# Nanobody substitutions against an Arm DNA-binding domain

The target is an Arm DNA-binding domain-containing protein from Muribaculaceae: MSKSTLKIRFFLRRNHVYADGTCCIMTRITINGENTNFSSKLNVNPKLWDTKQGKVSGKSKVATELNGLMSDMESSIRQMYFDSTTVRDSRYSLKK

The starting nanobody, numbered sequentially along its chain: QVKLEESGGGSVQAGGSLRLSCAASGHIPSNPIMGWFRQVPGKEREGVARILTIIGFPWYADSVRDRFTISQDNAKNTVYLQMNSLKLEDTAIYYCTLNRRYYAPSSLSDSVWGQGTQVTVSS

Backbone model:
């Protein structure tokens, strides 16, 4: 158990389609084999979703913006997870 | 600028519970990371629990996992730390923190810290 694993995947919640035809993009976070799902608060037309890559297809403005937001979210999760697990927090005690 | 108001500290016997609150006010950045660090005098601060408020993803230090629960009420810009099964080693000053989200390495982590609240656990 000494090694921690963190996996982040995005998928669509296809069992609920909003009136405008979109589905919620879900964030699956797996820590040491345990899955937890969170709403990303983002929606997309399921016809645009690439299930294998877990991202929005193509290079349209919509795809670029949504994929960028998802990438930023993944980075925030990783950074919070790894920054918070370090025991060396002297950076917070050095005030300028 | 952002201000943090902490509350809920105090004294409790081992095995007891306390609930800390931290309310943010002022110019709150969007989707911050909020949480607590704690410090025993003479020792370095250590992280206790944090939450990525945009999705509610929590992090806990190993020493408090399964005993402490962090939660949020975004309508009130407030986070809560429910501390159960308190131990003598949980005695510390608890500091609420707020950070802008961690998106880019070029953005230095700008932390806002509360004034600290004492938690004392006695036998």
């Amino acid at each position: 158990m000494s090694k921690s694993t963190l996996k982040i995947r995005f998928f669509l919640r296809r069992n609920h389609v909003y009136a405008d035809g979109t589905c919620c993009i879900m964030t699956r976070i797996t820590i040491n084999g345990e899955n937890t799902n969170f709403s990303s608060k983002l929606n997309v037309n399921p016809k645009l979703w690439d299930t294998k890559q877990g991202k929005v297809s193509g290079k349209s403005k919509v795809a670029t913006e949504l994929n960028g937001l998802m990438s930023d979210m993944e980075s925030s999760i990783r950074q919070m997870y790894f920054d918070s697990t370090t025991v060396r927090d002297s950076r917070y005690s050095l005030k300028k | 600028q952002v201000k943090l108001e902490e509350s809920g500290g105090g004294s409790v016997q081992a095995g007891g519970s306390l609930r800390l609150s931290c309310a943010a006010s002022g110019h709150i950045p969007s989707n911050p990371i909020m949480g607590w660090f704690r410090q025993v005098p003479g020792k370095e601060r250590e992280g206790v629990a944090r939450i990525l408020t945009i999705i509610g993803f929590p992090w806990y230090a190993d020493s408090v996992r399964d005993r402490f629960t962090i939660s949020q009420d975004n309508a009130k810009n407030t986070v809560y730390l429910q501390m159960n099964s308190l131990k003598l080693e949980d005695t510390a000053i608890y500091y609420c923190t707020l950070n802008r989200r961690y998106y880019a390495p070029s953005s230095l982590s700008d932390s806002v810290w509360g004034q600290g609240t004492q938690v004392t656990v006695s036998s």

Every structure and every change in binding described here comes from computation, not experiment.

## CDR2 and the neighbouring loops

Round 1: What do I51S and I54L, both in CDR2, do to the starting design?

Result: The pair is expected to hurt badly. In the parent, I51 grazes target M80 and I54 rests against target M73, but the variant has no reliable pose. Lost hydrophobic bulk at 51 or altered branching at 54 could be responsible.

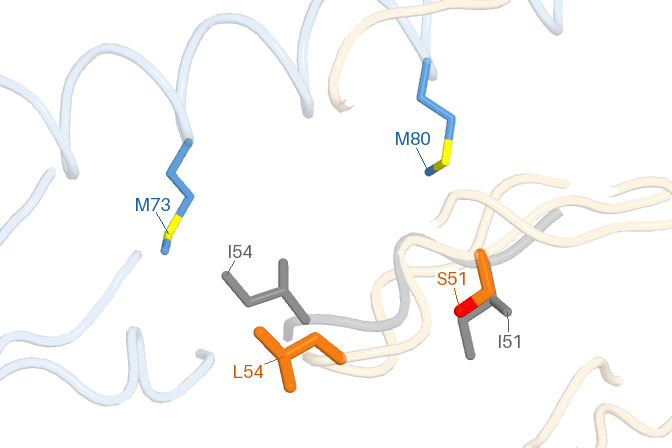
I51S and I54L, overlaid on the parent's pose near target M73 and M80, with old side chains gray, new ones orange and target residues blue. Throughout, dashed lines are the polar contacts of just the one model drawn; some don't hold up in repeat predictions, and the text doesn't count them.

Round 2: How does F57Y in CDR2 fare with L108R in CDR3?

Result: This is expected to hurt greatly, and no dependable pose emerges. The parent's F57 nestles among target I29, I31, F38, I77, M80 and Y81, while L108 makes no lasting contact. A hydroxyl may be unwelcome in so greasy a pocket.

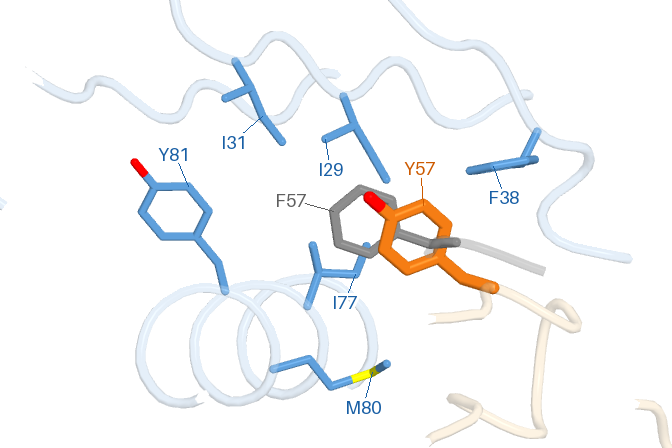
F57Y with target I29, I31, F38, I77, M80 and Y81.

Round 3: What about S30R in CDR1 with L108R and D110N in CDR3?

Result: Together they are expected to hurt. None of these positions steadily touches the target, before or after. As the nanobody shifts, its R101 gains a salt bridge to target D72 and W59 replaces R50 in hydrogen bonding to target S84, while W113 leaves target Y92. These trades do not clearly explain the decline.

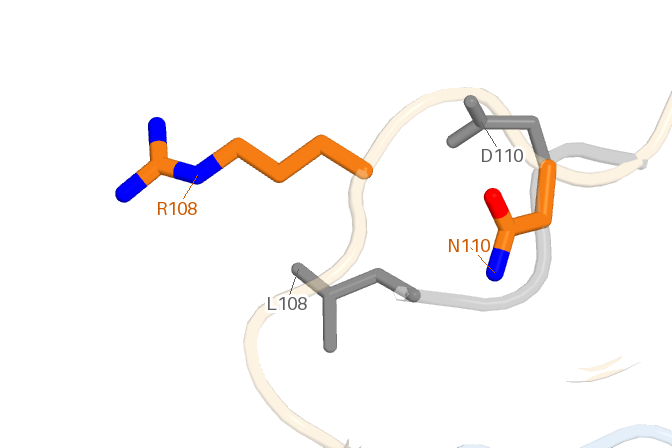
L108R and D110N, with the parent overlaid on the new pose and no target residue near enough to draw.

Round 4: What comes of I51W, G56R and F57W in CDR2?

Result: The trio is expected to hurt severely. I51 and G56 only brush target M80 and F38, respectively, whereas F57 occupies the hydrophobic pocket. Enlarging all three may overcrowd the loop, and the variant cannot be placed with confidence.

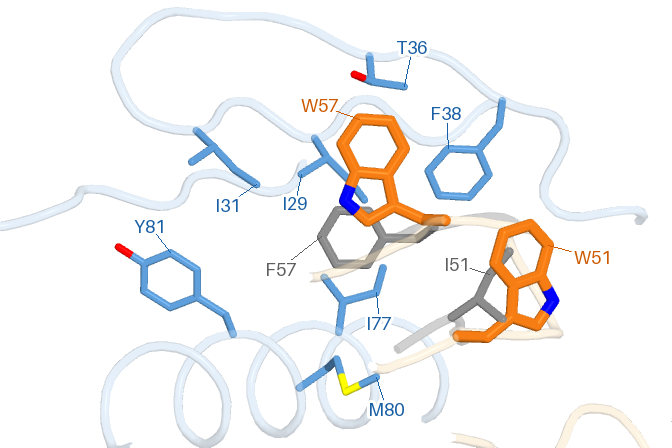
F57W and I51W by target residues including I29, F38, I77 and M80.

Round 5: How does the design take I33V in CDR1, I54T in CDR2 and R101K in CDR3?

Result: Little change is expected. V33 keeps the contact with target M80, and K101 swaps a glancing touch on target S76 for a salt bridge to D72. However, the polar T54 leaves target M73 and merely skims K41, and binder Y103 slips off D72. Gains and losses may cancel, and the parent stays.

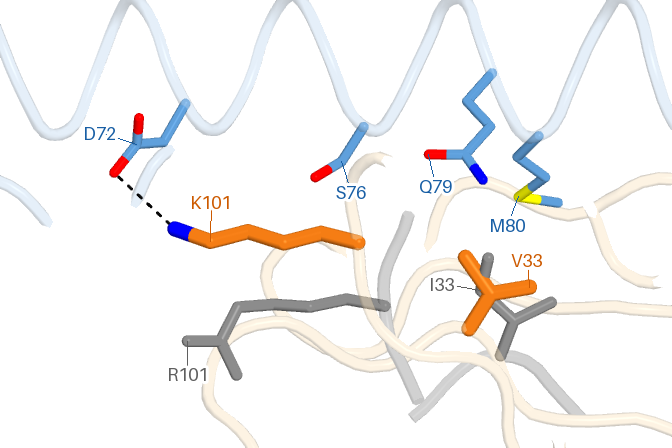
R101K and I33V with target D72, S76, Q79 and M80.

## CDR1 and the target's helical face

Round 6: What follows from S30R and I33V in CDR1 with L108R in CDR3?

Result: The combination is expected to help, and becomes the parent. Where S30 had no steady partner, R30 pairs with the acidic target E65 and lies against L69. V33 loses target M80, and position 108 stays clear.

In the shifted pose, binder I54 gains target L42 and Y102 gains S76 and D83, though contacts with target I31, S84 and Y92 lapse. S30R and L108R also appeared in round 3, so their value seems to depend on context.

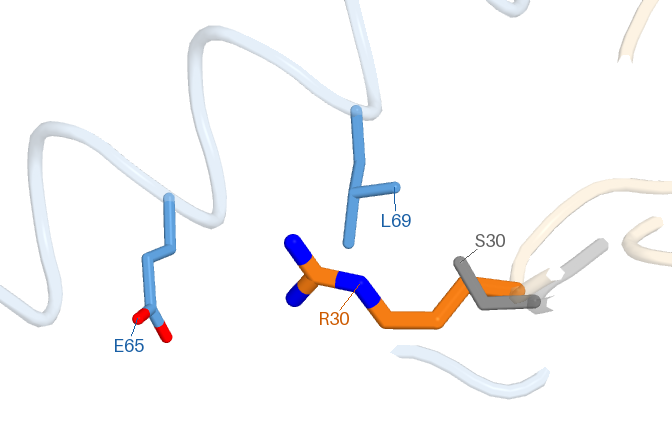
S30R by target E65 and L69, with the parent overlaid on the new pose.

Round 7: What does N31I in CDR1 do alone?

Result: It is expected to help, and is carried forward. N31 only skims target L69, D72 and M73, while isoleucine settles against L69 and M73, plausibly a better match for these nonpolar helix residues. The pose adjusts, giving binder R50 a salt bridge to target D83. R30 loses its bridge to E65, and binder W59 and Y102 release target S84 and Q79.

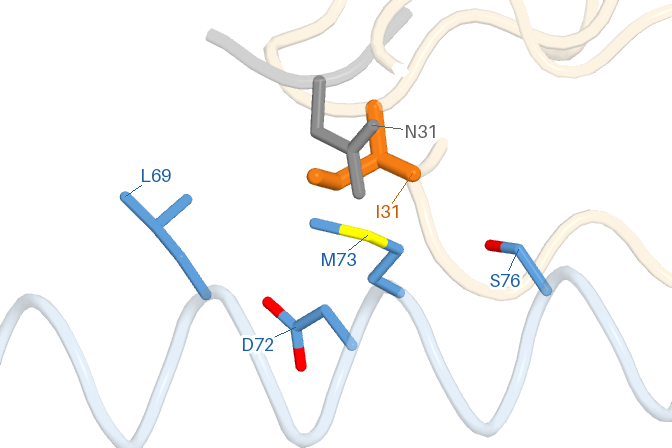
N31I with target L69, D72, M73 and S76.

## Side chains across the binding loops

Round 8: How about F57V in CDR2 with Y102D and S107G in CDR3?

Result: The set is expected to hurt heavily, leaving no trustworthy pose. Valine probably underfills the space F57 occupies among target I29, F38, I77 and M80. Y102 lies against target D72, which could repel an aspartate, and S107 has no steady partner. No single cause is isolated.

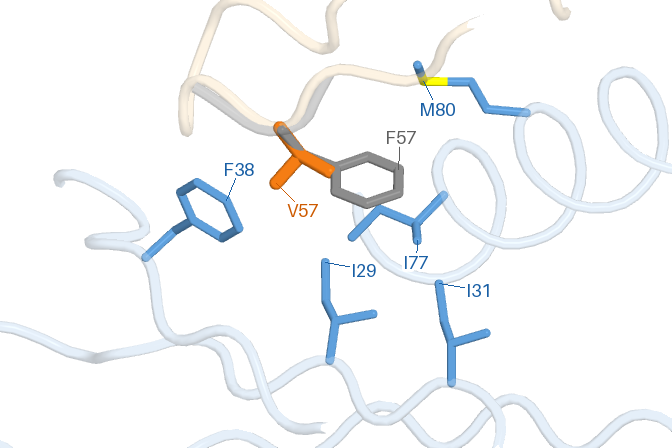
F57V with target I29, I31, F38, I77 and M80.

Round 9: What happens with R30D in CDR1 plus S106V and R108L in CDR3?

Result: These are expected to hurt substantially. Unlike R30, the short D30 hardly reaches target L69. V106 gains only a faint touch on target Q79, position 108 remains out of contact, and binder I55 loses target T27. The added negative charge may also suit the helix bearing E65 and D72 poorly.

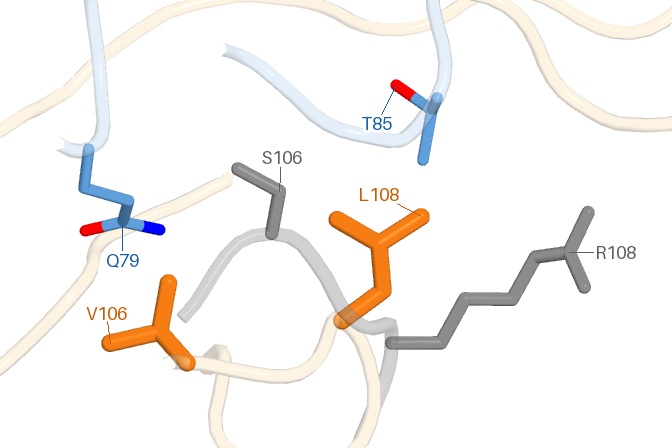
S106V and R108L near target Q79 and T85, with the parent overlaid on the new pose.

Round 10: What is the effect of L52Y in CDR2 with Y103R in CDR3?

Result: The pair is expected to hurt sharply. L52 sits against target I77 and M80, where a larger ring may not fit, while Y103 only grazes target S75. With no credible pose for the variant, either substitution could be responsible.

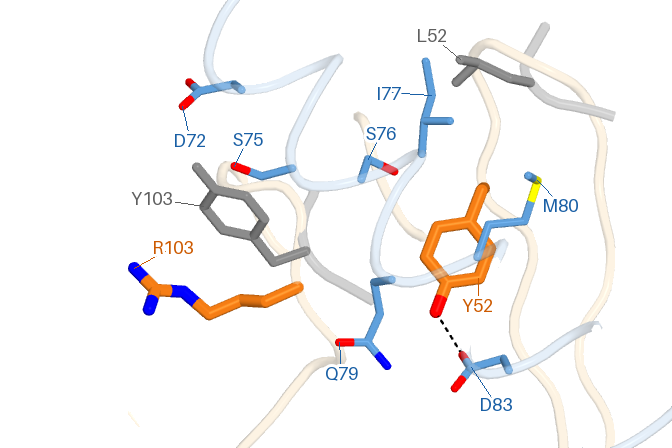
Y103R and L52Y by target residues including S75, I77 and M80.

Round 11: How do V33L in CDR1 and S107N in CDR3 compare with the parent?

Result: They are expected to hurt a great deal. V33 touches target M80 in this parent, and L33 reaches both M80 and S76, while position 107 stays unengaged. Yet binder L52, I54 and I55 lose target M80, M73 and T27, respectively. Leucine's longer reach may push CDR2 out of place.

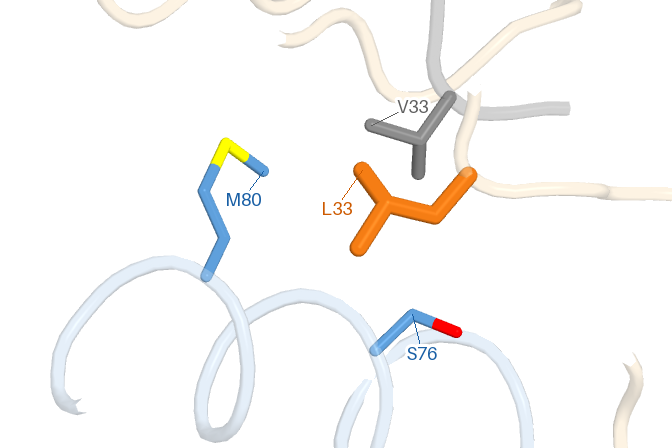
V33L with target S76 and M80.

Round 12: What does Y102T in CDR3 do alone?

Result: It is expected to make little difference, so the parent keeps tyrosine. The pose moves, but threonine lies against target D72 as tyrosine does, suggesting that this contact needs no ring.

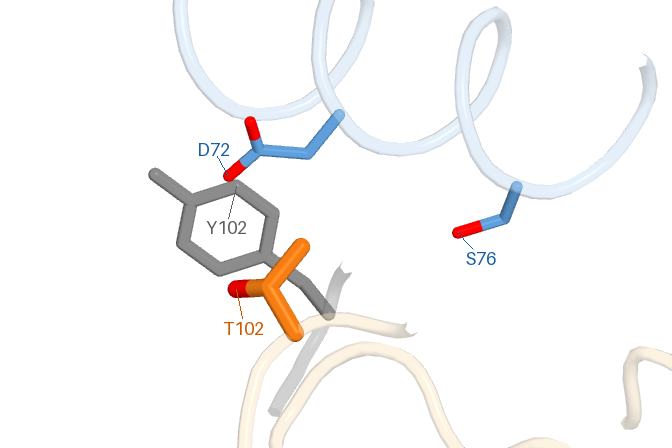
Y102T with target D72 and S76.

Round 13: What about R30I and I31V in CDR1 with L52F in CDR2?

Result: Expect them to hurt considerably; the variant finds no convincing pose. Shortening binder R30 and I31 may thin the packing on target L69 and M73. As in round 10, a ring replaces L52 beside target I77 and M80, hinting at limited room.

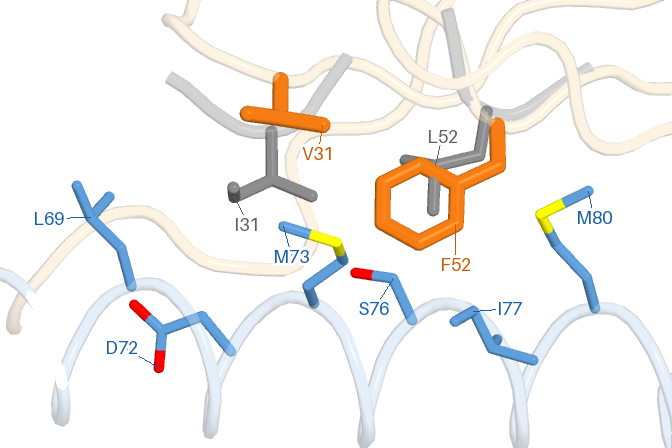
L52F and I31V, overlaid on the parent's pose near target residues including L69, M73, I77 and M80.

Round 14: How does I31R in CDR1 fare alone?

Result: It is expected to hurt badly. Arginine keeps no steady contact where isoleucine covered target L69 and M73, suggesting that a long, charged side chain suits this patch poorly. Binder R30, R50 and I55 also lose target L69, D83 and T27, respectively, although W59 gains Y81.

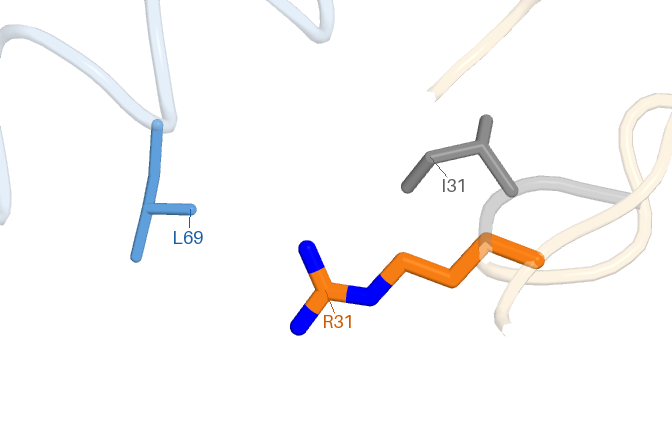
I31R near target L69, with the parent overlaid on the new pose.

## CDR2 and CDR3 along the helix and following loop

Round 15: What comes of R50K in CDR2 with S106R in CDR3?

Result: The pair is expected to help greatly, and becomes the parent. K50 preserves the salt bridge to target D83, and position 106 has no steady contact either way. The pose shifts so that binder W59 meets D83 and Y102 meets target Q79 and M80. The slimmer lysine may allow closer seating, but neither substitution is tested alone.

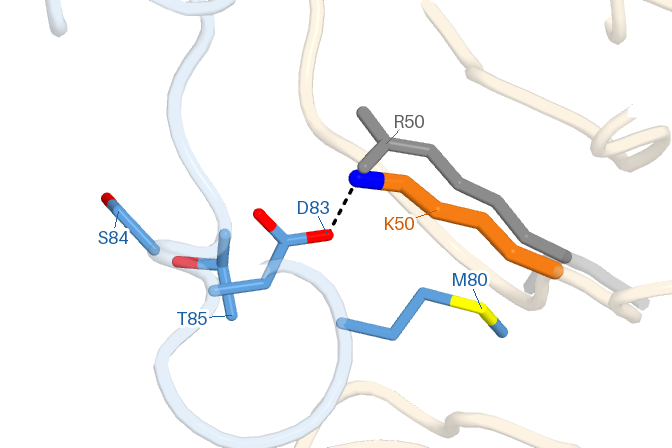
R50K with target M80, D83, S84 and T85.

Round 16: What do I55S and W59Y in CDR2 do alongside Y102T in CDR3?

Result: They are expected to hurt severely, and no reliable pose remains. The parent's I55 covers target T27, F38, S40 and I77. W59 lies on target M80, D83 and T85 and hydrogen bonds to the M80 backbone.

Y102 now spans target S76, Q79, M80 and Y92 and hydrogen bonds to D83, so round 12's tolerance may no longer apply. Shrinking all three probably sacrifices too much packing.

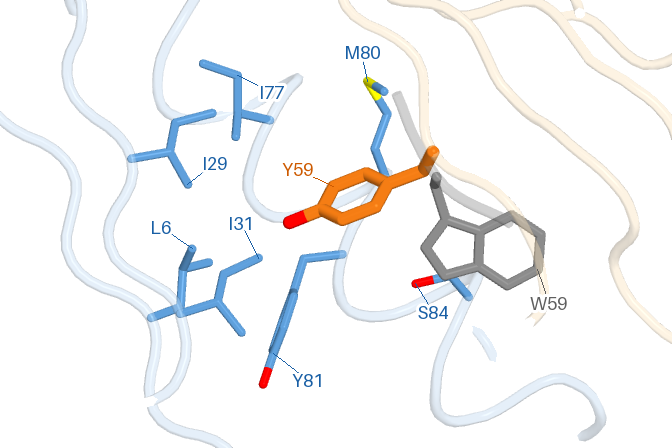
W59Y by target residues including I77, M80, Y81 and S84.

Round 17: What does Y103L in CDR3 do alone?

Result: It is expected to hurt greatly. Y103 rests on target D72 and S75, with backbone hydrogen bonds to S76 and Q79, but leucine holds none of these. Binder V33, K50 and I55 lose target M80, D83 and T27, respectively, while Y102 gains a backbone hydrogen bond to S76. The tyrosine may brace the whole pose.

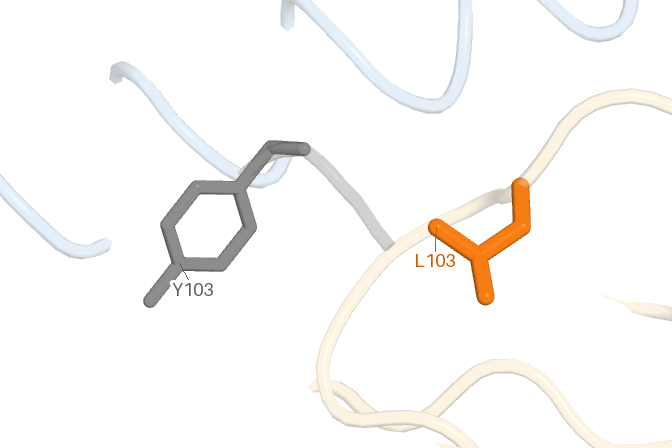
Y103L, with the parent overlaid on the new pose and no target residue near enough to draw.

## What this target wants

The best design comes from round 15 and carries S30R, N31I, I33V, R50K, S106R and L108R. It is predicted to bind far better than the starting nanobody, with a confidently modelled interface.

Its sequence: QVKLEESGGGSVQAGGSLRLSCAASGHIPRIPVMGWFRQVPGKEREGVAKILTIIGFPWYADSVRDRFTISQDNAKNTVYLQMNSLKLEDTAIYYCTLNRRYYAPRSRSDSVWGQGTQVTVSS

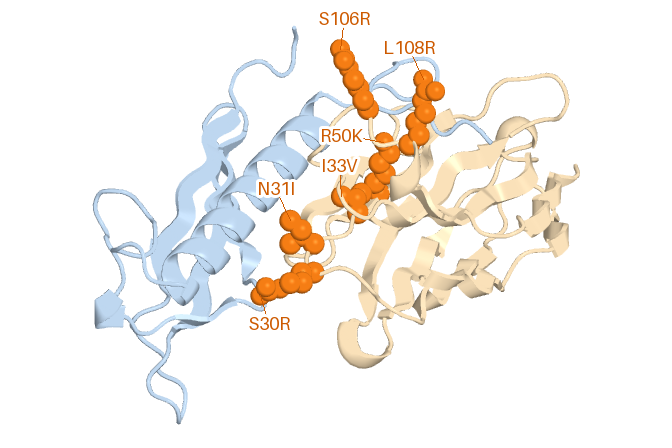
The final complex, with the target pale blue, the nanobody pale orange and side chains that differ from the start as orange spheres.

The predictions favor a hydrophobic CDR2, with L52, I54, I55 and F57 covering target I29, F38, L42, M73, I77 and M80. Beside them, binder W59 lies on M80 and K50 supplies a positive charge for target D83.

Along the target helix, they favor arginine at binder position 30, isoleucine at 31 and a compact valine at 33, which finally contact L69, D72 and M80, respectively. Tyrosines at 102 and 103 combine broad packing with hydrogen bonds. The framework completes the interface, with F37 and R45 on target V87, E44 paired with R88 and W113 on L94.

The clearest things to avoid are arginine at binder position 31 and leucine at 103, each expected to hurt greatly alone. Rings at 52, replacements for F57, leucine at 33 and aspartate at 30 also look unfavorable, though they are tested only alongside other substitutions.